The target was a bacterial ModE family transcriptional regulator: MSTQTTSTTQATQPYHLRGRFWIANEEGTFLGTGRVILLERIQEHGSISGAARSMKMSYRQAWQLVNSMNTHSTQPLVTSSTGGKGGGGASLTDTGERAIQLFREVEQDMRDFMEKRSGQITL

The starting antibody Fv, with VH and VL each numbered sequentially, was: VH: QVQLVQSGAEVKKPGSSVKVSCKASGYTYDDDDGHWVRQAPGQGLEWMGEILPFFAVTDYNQRFKGRVTITADESTSTAYMELSSLRSEDTAVYYCARMDDQTDVSMAIWGQGTLVTVSS VL: DIVMTQTPLSLSVTPGQPASISCRSSQSLDEKDEENDVHWYLQKPGQSPQLLIYESSIRESGVPDRFSGSGSGTDFTLKISRVEAEDVGVYYCMQDYVTPITFGQGTKLEIK

Folding the sequences together gives this model.
């Protein structure tokens, strides 16, 4: 449509939306991009320790995140195979898999919104 | 090589607040994880808390009873620690620290330290 | 809270002689089979702490091989096989097994 987009200003830079989002309840943060990636890595590696290594985070940090997600849900998202063995087997529950799917769907909707609105920021 | 550069020394009165900054120089990153540690004169190291913004995590040492707030500004690669209701025993050097990408250790890279002096 | 207890708190060593620093945790740190969550730092005079040994036994890049670490459970040890003048400072052990993260009291190493 317009052939004059480069002729209006030379010094202006286009605006764009930036941001992250989280899903939370009254008790605090439940899910975000990082937490969902952690769930996906647990599924891929079959362990919390393997997931943590793949994300360059400590096992303590990963374990605390898993615990936080489990306590923010009526059903746990991650279960251990032997309870207490450090970095031993871990897997997602059905609720954990649904959490990933839900977040990725919302994330895609958010990405689409931000892309559209970035093209509409004019002064 | 990543370096952590902290804001300069401060002199504060009891009851006020201080906000110390910690900027990662020579490296821009979307995820500004960080730890804060203080060291009173002639004393050992005391962990104050951590932030992992990418994971929406903050965790504070309860010894500070809610006086500490740790935040991060992704656009400037800068983390902040604010300590409120200052007392003379809060006089210390305050350090920021973060993970090294290579070691997975919580506090591998340290800032130069910021002296905060609390006196009337 | 996990208390990390260092012994000795002060150490005076003739150059070229060995040194050994002990760190004991108030709780076992064995729950994680793959990683030891005990680390060692050196704070040289007037400087920030610097990482020496991580995961109980792994030397940080650039740390001389005269430094070694060992231990598991509740008992951890840092050894310097031949102390040199540049080793002067305060040594801290640290656990990041659980929060709050805690440090030992420090061991001041001096040359006599």

Nothing was measured at the bench; all structures and effects on binding were computed predictions.

The first step combined VH Asp104Gly with VL Thr99Pro. Asp104, in CDR-H3, only grazed the target's Arg53, Met57 and Ser58, whereas Thr99, in CDR-L3, lay against its Arg60 and hydrogen-bonded to its Gln64. This binder was expected to bind less avidly than the starting design, which remained the template. No reliable pose emerged. Proline cannot replace the threonine hydroxyl, and glycine may have loosened CDR-H3, so either could have been responsible.

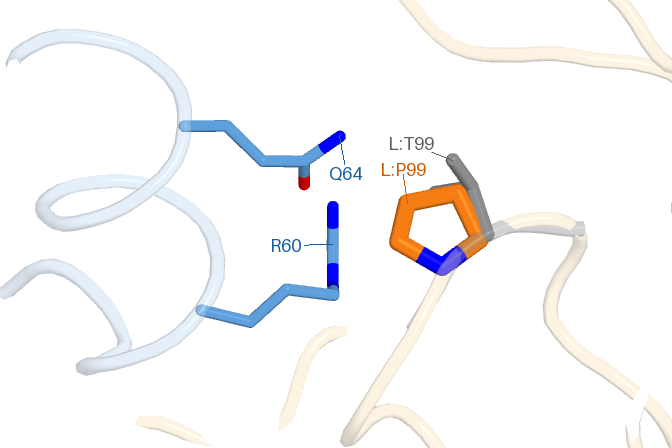
VL Thr99Pro overlaid on the template's pose near target Arg60 and Gln64, with the old side chain gray, the new one orange and target residues blue. These views use one predicted model apiece and draw its polar contacts as dashes; the description keeps to bonds found in a majority of the models.

Next came VH Leu52Met, at a CDR-H2 position resting against target Gln61. Introduced into the template, it produced no net change in predicted binding and was set aside. Methionine kept the Gln61 contact, apparently an even exchange of hydrophobic side chains, although VL Asp96 lost its backbone hydrogen bond to target Arg60.

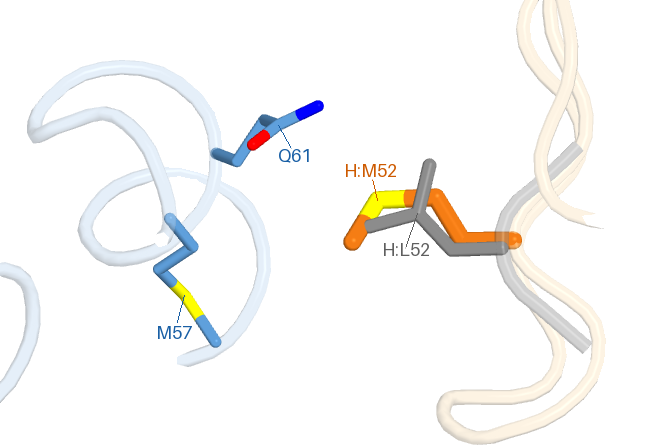
VH Leu52Met beside target Met57 and Gln61.

The third step paired VL Glu31Val with VL Asp96Asn. Glu31, in CDR-L1, brushed target Gly86, and Asp96, in CDR-L3, made that backbone bond to Arg60. The pair compromised predicted affinity and was dropped. There was no dependable pose to inspect, but removing negative charge near an arginine was a plausible cost.

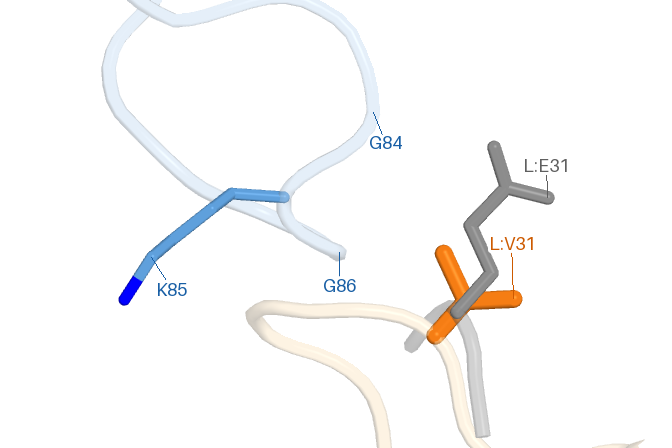
VL Glu31Val overlaid on the template's pose near target Gly84, Lys85 and Gly86.

VH Leu52Met then returned alongside VL Asp37Glu. Leu52 touched target Gln61, while Asp37, in CDR-L1, had no lasting contact. This binder was predicted to bind far more avidly and became the template. Met52 now reached target Met57 as well as Gln61, and Glu37 skimmed target Tyr59 and Arg60. VL Asp96 traded its backbone bond for a salt bridge to Arg60, and VL Glu35 settled against target Ser49 and Tyr59. Meanwhile VH Ala56 lost a backbone hydrogen bond to target Arg35, and VH Val57 left target Leu65. Since Leu52Met alone had been neutral, the longer glutamate probably adjusted the fit around Arg60, with or without help from the methionine.

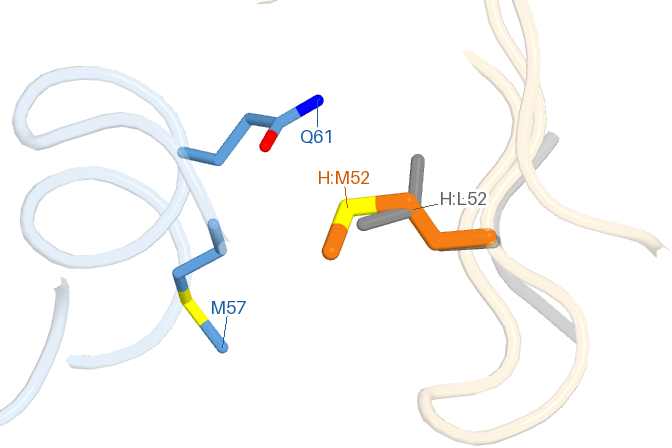
VH Leu52Met with target Met57 and Gln61.

The fifth step was VH Ala56Asp, where the CDR-H2 alanine sat against target Trp22 and Thr29. In the template it produced a large gain in modelled binding and was carried forward. Aspartate stayed against Trp22 and hydrogen-bonded to Thr29, probably supplying a polar partner that a methyl group could not.

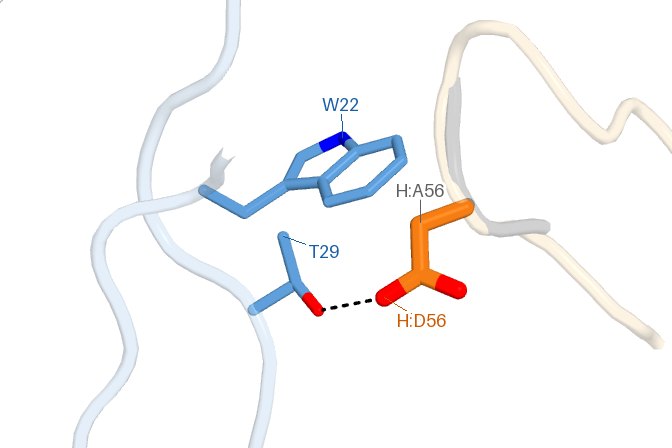
VH Ala56Asp beside target Trp22 and Thr29.

VH Tyr29Gln and VH Phe54Ser followed together. Tyr29, in CDR-H1, lightly touched target Lys56, while Phe54, in CDR-H2, nestled among target Arg20, Thr33, Gly34 and Ile37. The substitutions compromised computed affinity and were discarded. Gln29 held no contact, and Ser54 merely grazed target Arg20, Trp22 and Gly34. Loss of the phenyl ring's packing seemed the likelier cause.

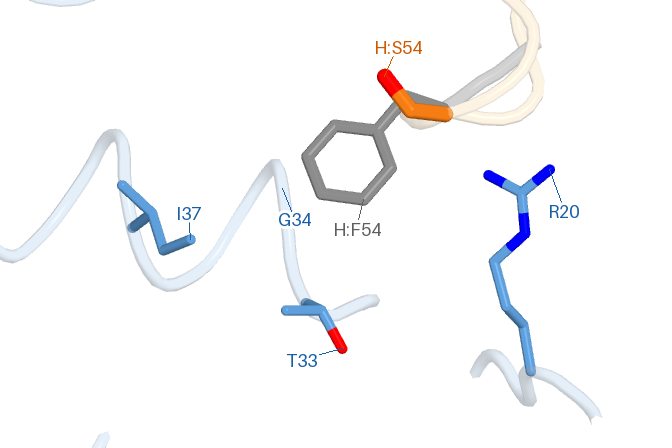
VH Phe54Ser with target Arg20, Thr33, Gly34 and Ile37.

The seventh step joined VH Phe55Leu to VL Thr99Val. Phe55 contacted target Gly34, Arg35, Met55, Met57 and Leu65, with a backbone hydrogen bond to Arg35; Thr99 still engaged target Arg60 and Gln64. The variant was expected to bind far less avidly than the template, which stood. Leucine kept everything except Met55, and valine stayed against Arg60 but lacked the hydroxyl for Gln64. Either loss, or both, could have mattered.

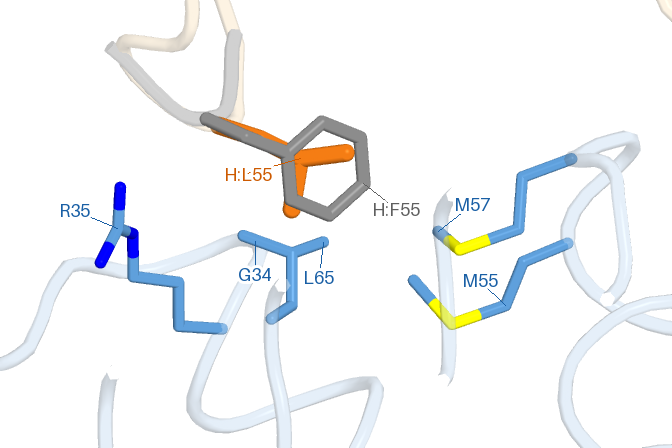
VH Phe55Leu among target Gly34, Arg35, Met55, Met57 and Leu65.

VL Val98Pro altered a CDR-L3 residue in only glancing contact with target Arg60. Placed in the template, it produced a large loss in predicted binding and was not kept. Proline grazed Arg60 too, and VL Tyr97 now leaned on that arginine, but the salt bridge from VL Asp96 vanished. VL Glu35 also parted from target Tyr59, and VH Phe54 from target Thr33. Proline's constrained backbone probably reshaped the loop and shifted the wider interface.

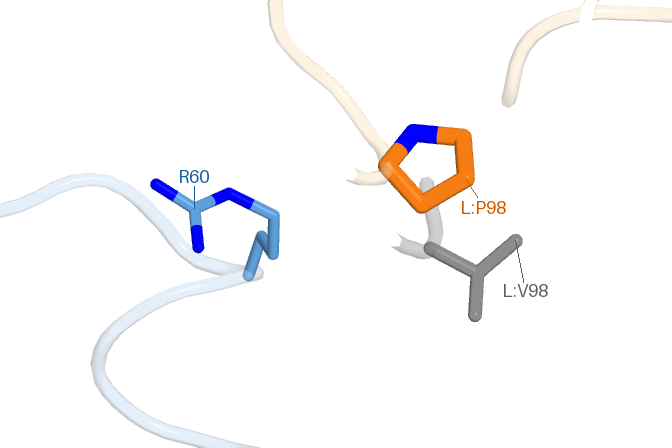
VL Val98Pro beside target Arg60.

The ninth step tried VH Tyr29Gln alone, replacing the ring that brushed target Lys56. The substitution spared predicted affinity, and the template stayed. Glutamine again found no stable partner, so the tyrosine seemed dispensable, which pointed to Phe54Ser as the source of the sixth step's loss.

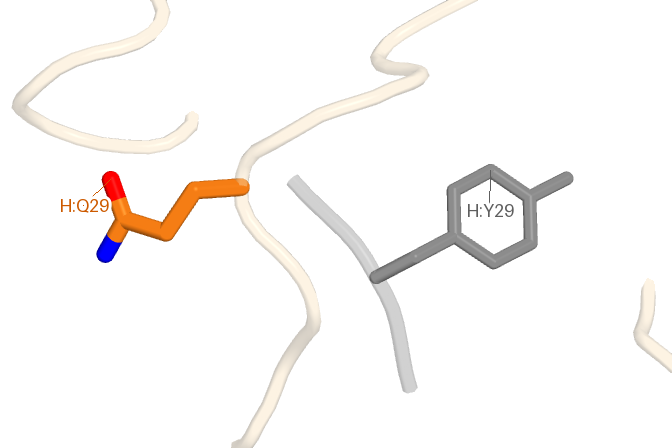
VH Tyr29Gln, with the template overlaid on the new pose and no target residue close enough to draw.

VH Val105Asn and VL Asn36Thr changed CDR-H3 and CDR-L1 residues that had no persistent target contact. This binder was expected to bind about as avidly as the template and did not replace it. Neither new side chain engaged the target, consistent with the outcome, though VH Asp59 lost its hydrogen bond to target Gln64.

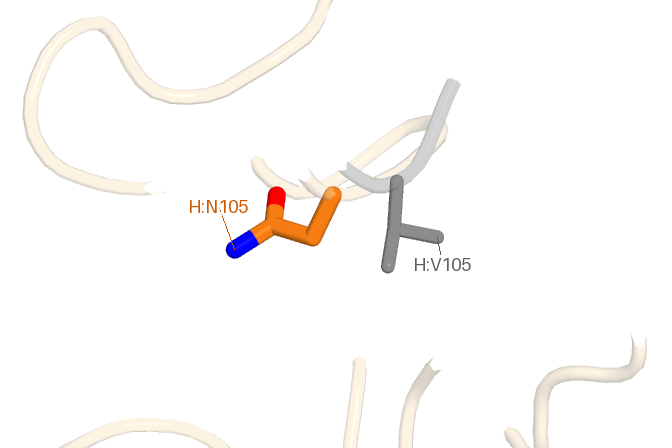
VH Val105Asn, with no target residue close enough to draw.

The eleventh step combined VL Glu31Val and VL Glu34His, at CDR-L1 glutamates that by now made no consistent contact. Together they produced no net change in modelled binding and were left out. Val31 stayed free, while His34 lay against target Tyr59. VL Glu35 lost its own Tyr59 contact, so one contact may simply have replaced another. The VH Asp59 bond was again absent.

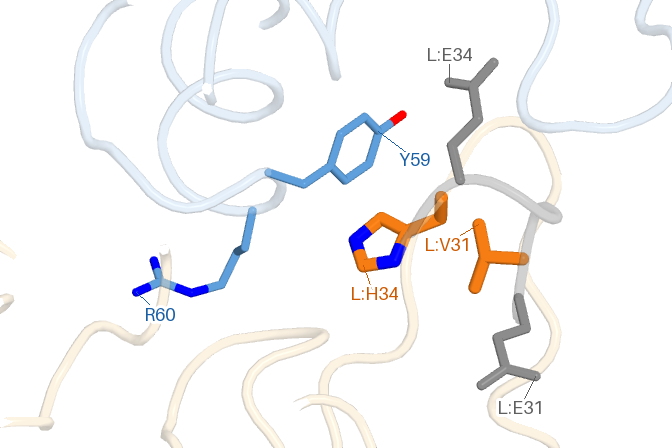
VL Glu34His and Glu31Val with target Tyr59 and Arg60, the template overlaid on the new pose.

VH Val105Asn was then made singly, at a valine with no regular partner on the target. It left computed affinity essentially intact and was not adopted. Asparagine likewise made no lasting contact, and the VH Asp59 bond disappeared without evident cost.

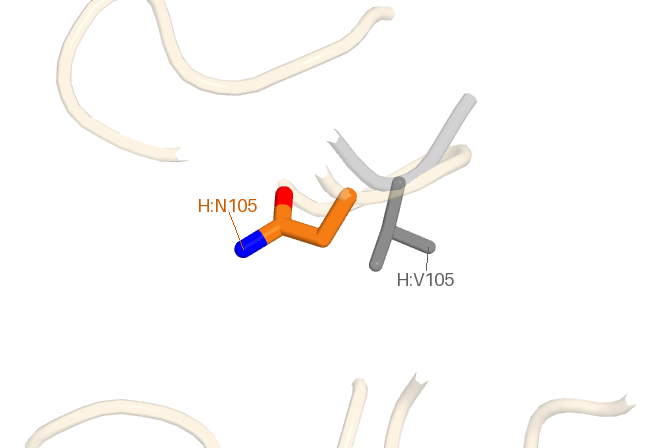
VH Val105Asn, with no target residue within drawing range.

The thirteenth step, VH Met99Phe, replaced a CDR-H3 methionine lying against target Lys56 and Met57. The binder was predicted to bind about as avidly as the template, which was retained. Phenylalanine covered the same residues, suggesting that either hydrophobic shape served. VH Ser106 gained a hydrogen bond to target Ser58, while VH Asp59 lost its bond to Gln64.

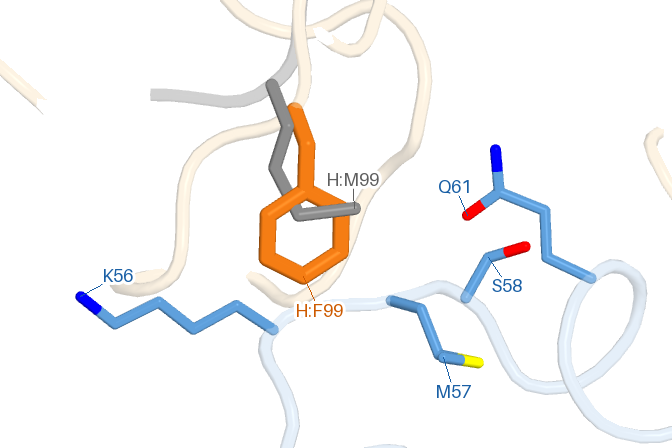
VH Met99Phe with target Lys56, Met57, Ser58 and Gln61.

VH Tyr29Phe was next paired with VH Phe54Trp. Tyr29 grazed target Lys56, and Phe54 sat among target Arg20, Thr33, Gly34 and Ile37. Introduced into the template, the pair produced a loss in predicted binding and was dropped. Yet Phe29 reached Arg20, and Trp54 kept the old contacts while adding a backbone hydrogen bond to target Trp22. The contacts did not explain the loss; the bulkier indole may have strained the fit, but neither substitution was tested alone.

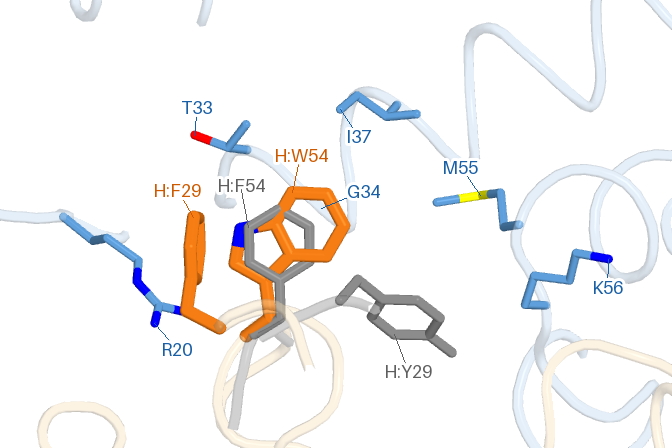
VH Phe54Trp and Tyr29Phe with target Arg20, Thr33, Gly34, Ile37, Met55 and Lys56.

The fifteenth step isolated VL Glu34His, where the glutamate had no stable contact. The substitution spared predicted affinity without improving it, and the template was unchanged. Histidine lay against target Tyr59 and Trp63, while the VH Asp59 bond was lost once more. These added aromatic contacts apparently brought little net benefit.

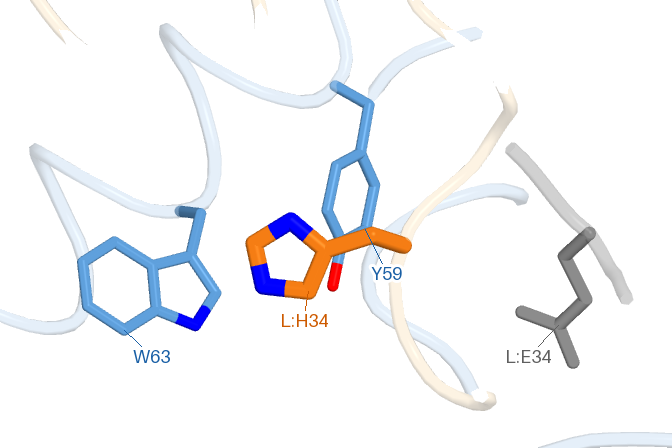
VL Glu34His with target Tyr59 and Trp63, the template overlaid on the new pose.

The best design was therefore the template from the fifth step, carrying VH Leu52Met, VH Ala56Asp and VL Asp37Glu. It had a confidently modelled interface and was predicted to bind far better than the start.

Its sequence was: VH: QVQLVQSGAEVKKPGSSVKVSCKASGYTYDDDDGHWVRQAPGQGLEWMGEIMPFFDVTDYNQRFKGRVTITADESTSTAYMELSSLRSEDTAVYYCARMDDQTDVSMAIWGQGTLVTVSS VL: DIVMTQTPLSLSVTPGQPASISCRSSQSLDEKDEENEVHWYLQKPGQSPQLLIYESSIRESGVPDRFSGSGSGTDFTLKISRVEAEDVGVYYCMQDYVTPITFGQGTKLEIK

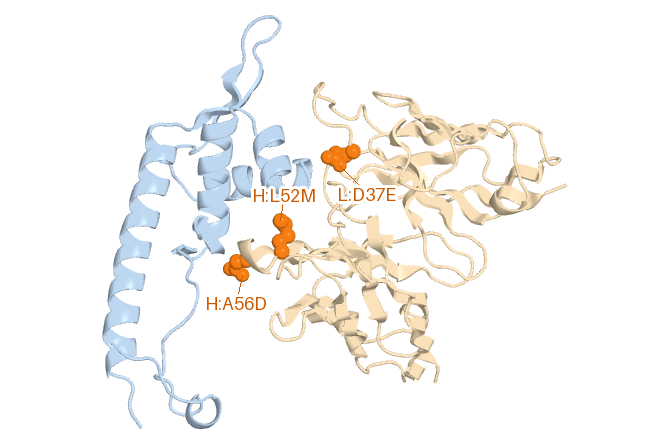
The whole final complex, with the target pale blue, the binder pale orange and the side chains of VH Met52, VH Asp56 and VL Glu37 as orange spheres.

Overall, the predictions favored a hydrophobic CDR-H2 supported by acidic residues. Phenylalanines at VH 54 and 55 covered the target surface around Gly34, Ile37, Met57 and Leu65, with VH Met52 alongside and either methionine or phenylalanine at VH 99. Aspartate at VH 56, bonded to target Thr29, gave the clearest single gain. Target Arg60 formed salt bridges with VH Glu50 and VL Asp96, and glutamate was favored nearby at VL 37, at least in company with VH Met52. Target Arg53 paired with VH Asp104 and VL Glu35, target Arg20 with VH Glu74, and target Gln64 with the polar VL Thr99.

The predictions argued against proline at VL 98 and serine at VH 54. More tentatively, because they came only in pairs, they disfavored tryptophan at VH 54, leucine at VH 55, glycine at VH 104, neutralizing VL Asp96 and replacing VL Thr99. Peripheral changes at VH 29 and 105 and VL 31, 34 and 36 offered no predicted gain, even when they added contacts.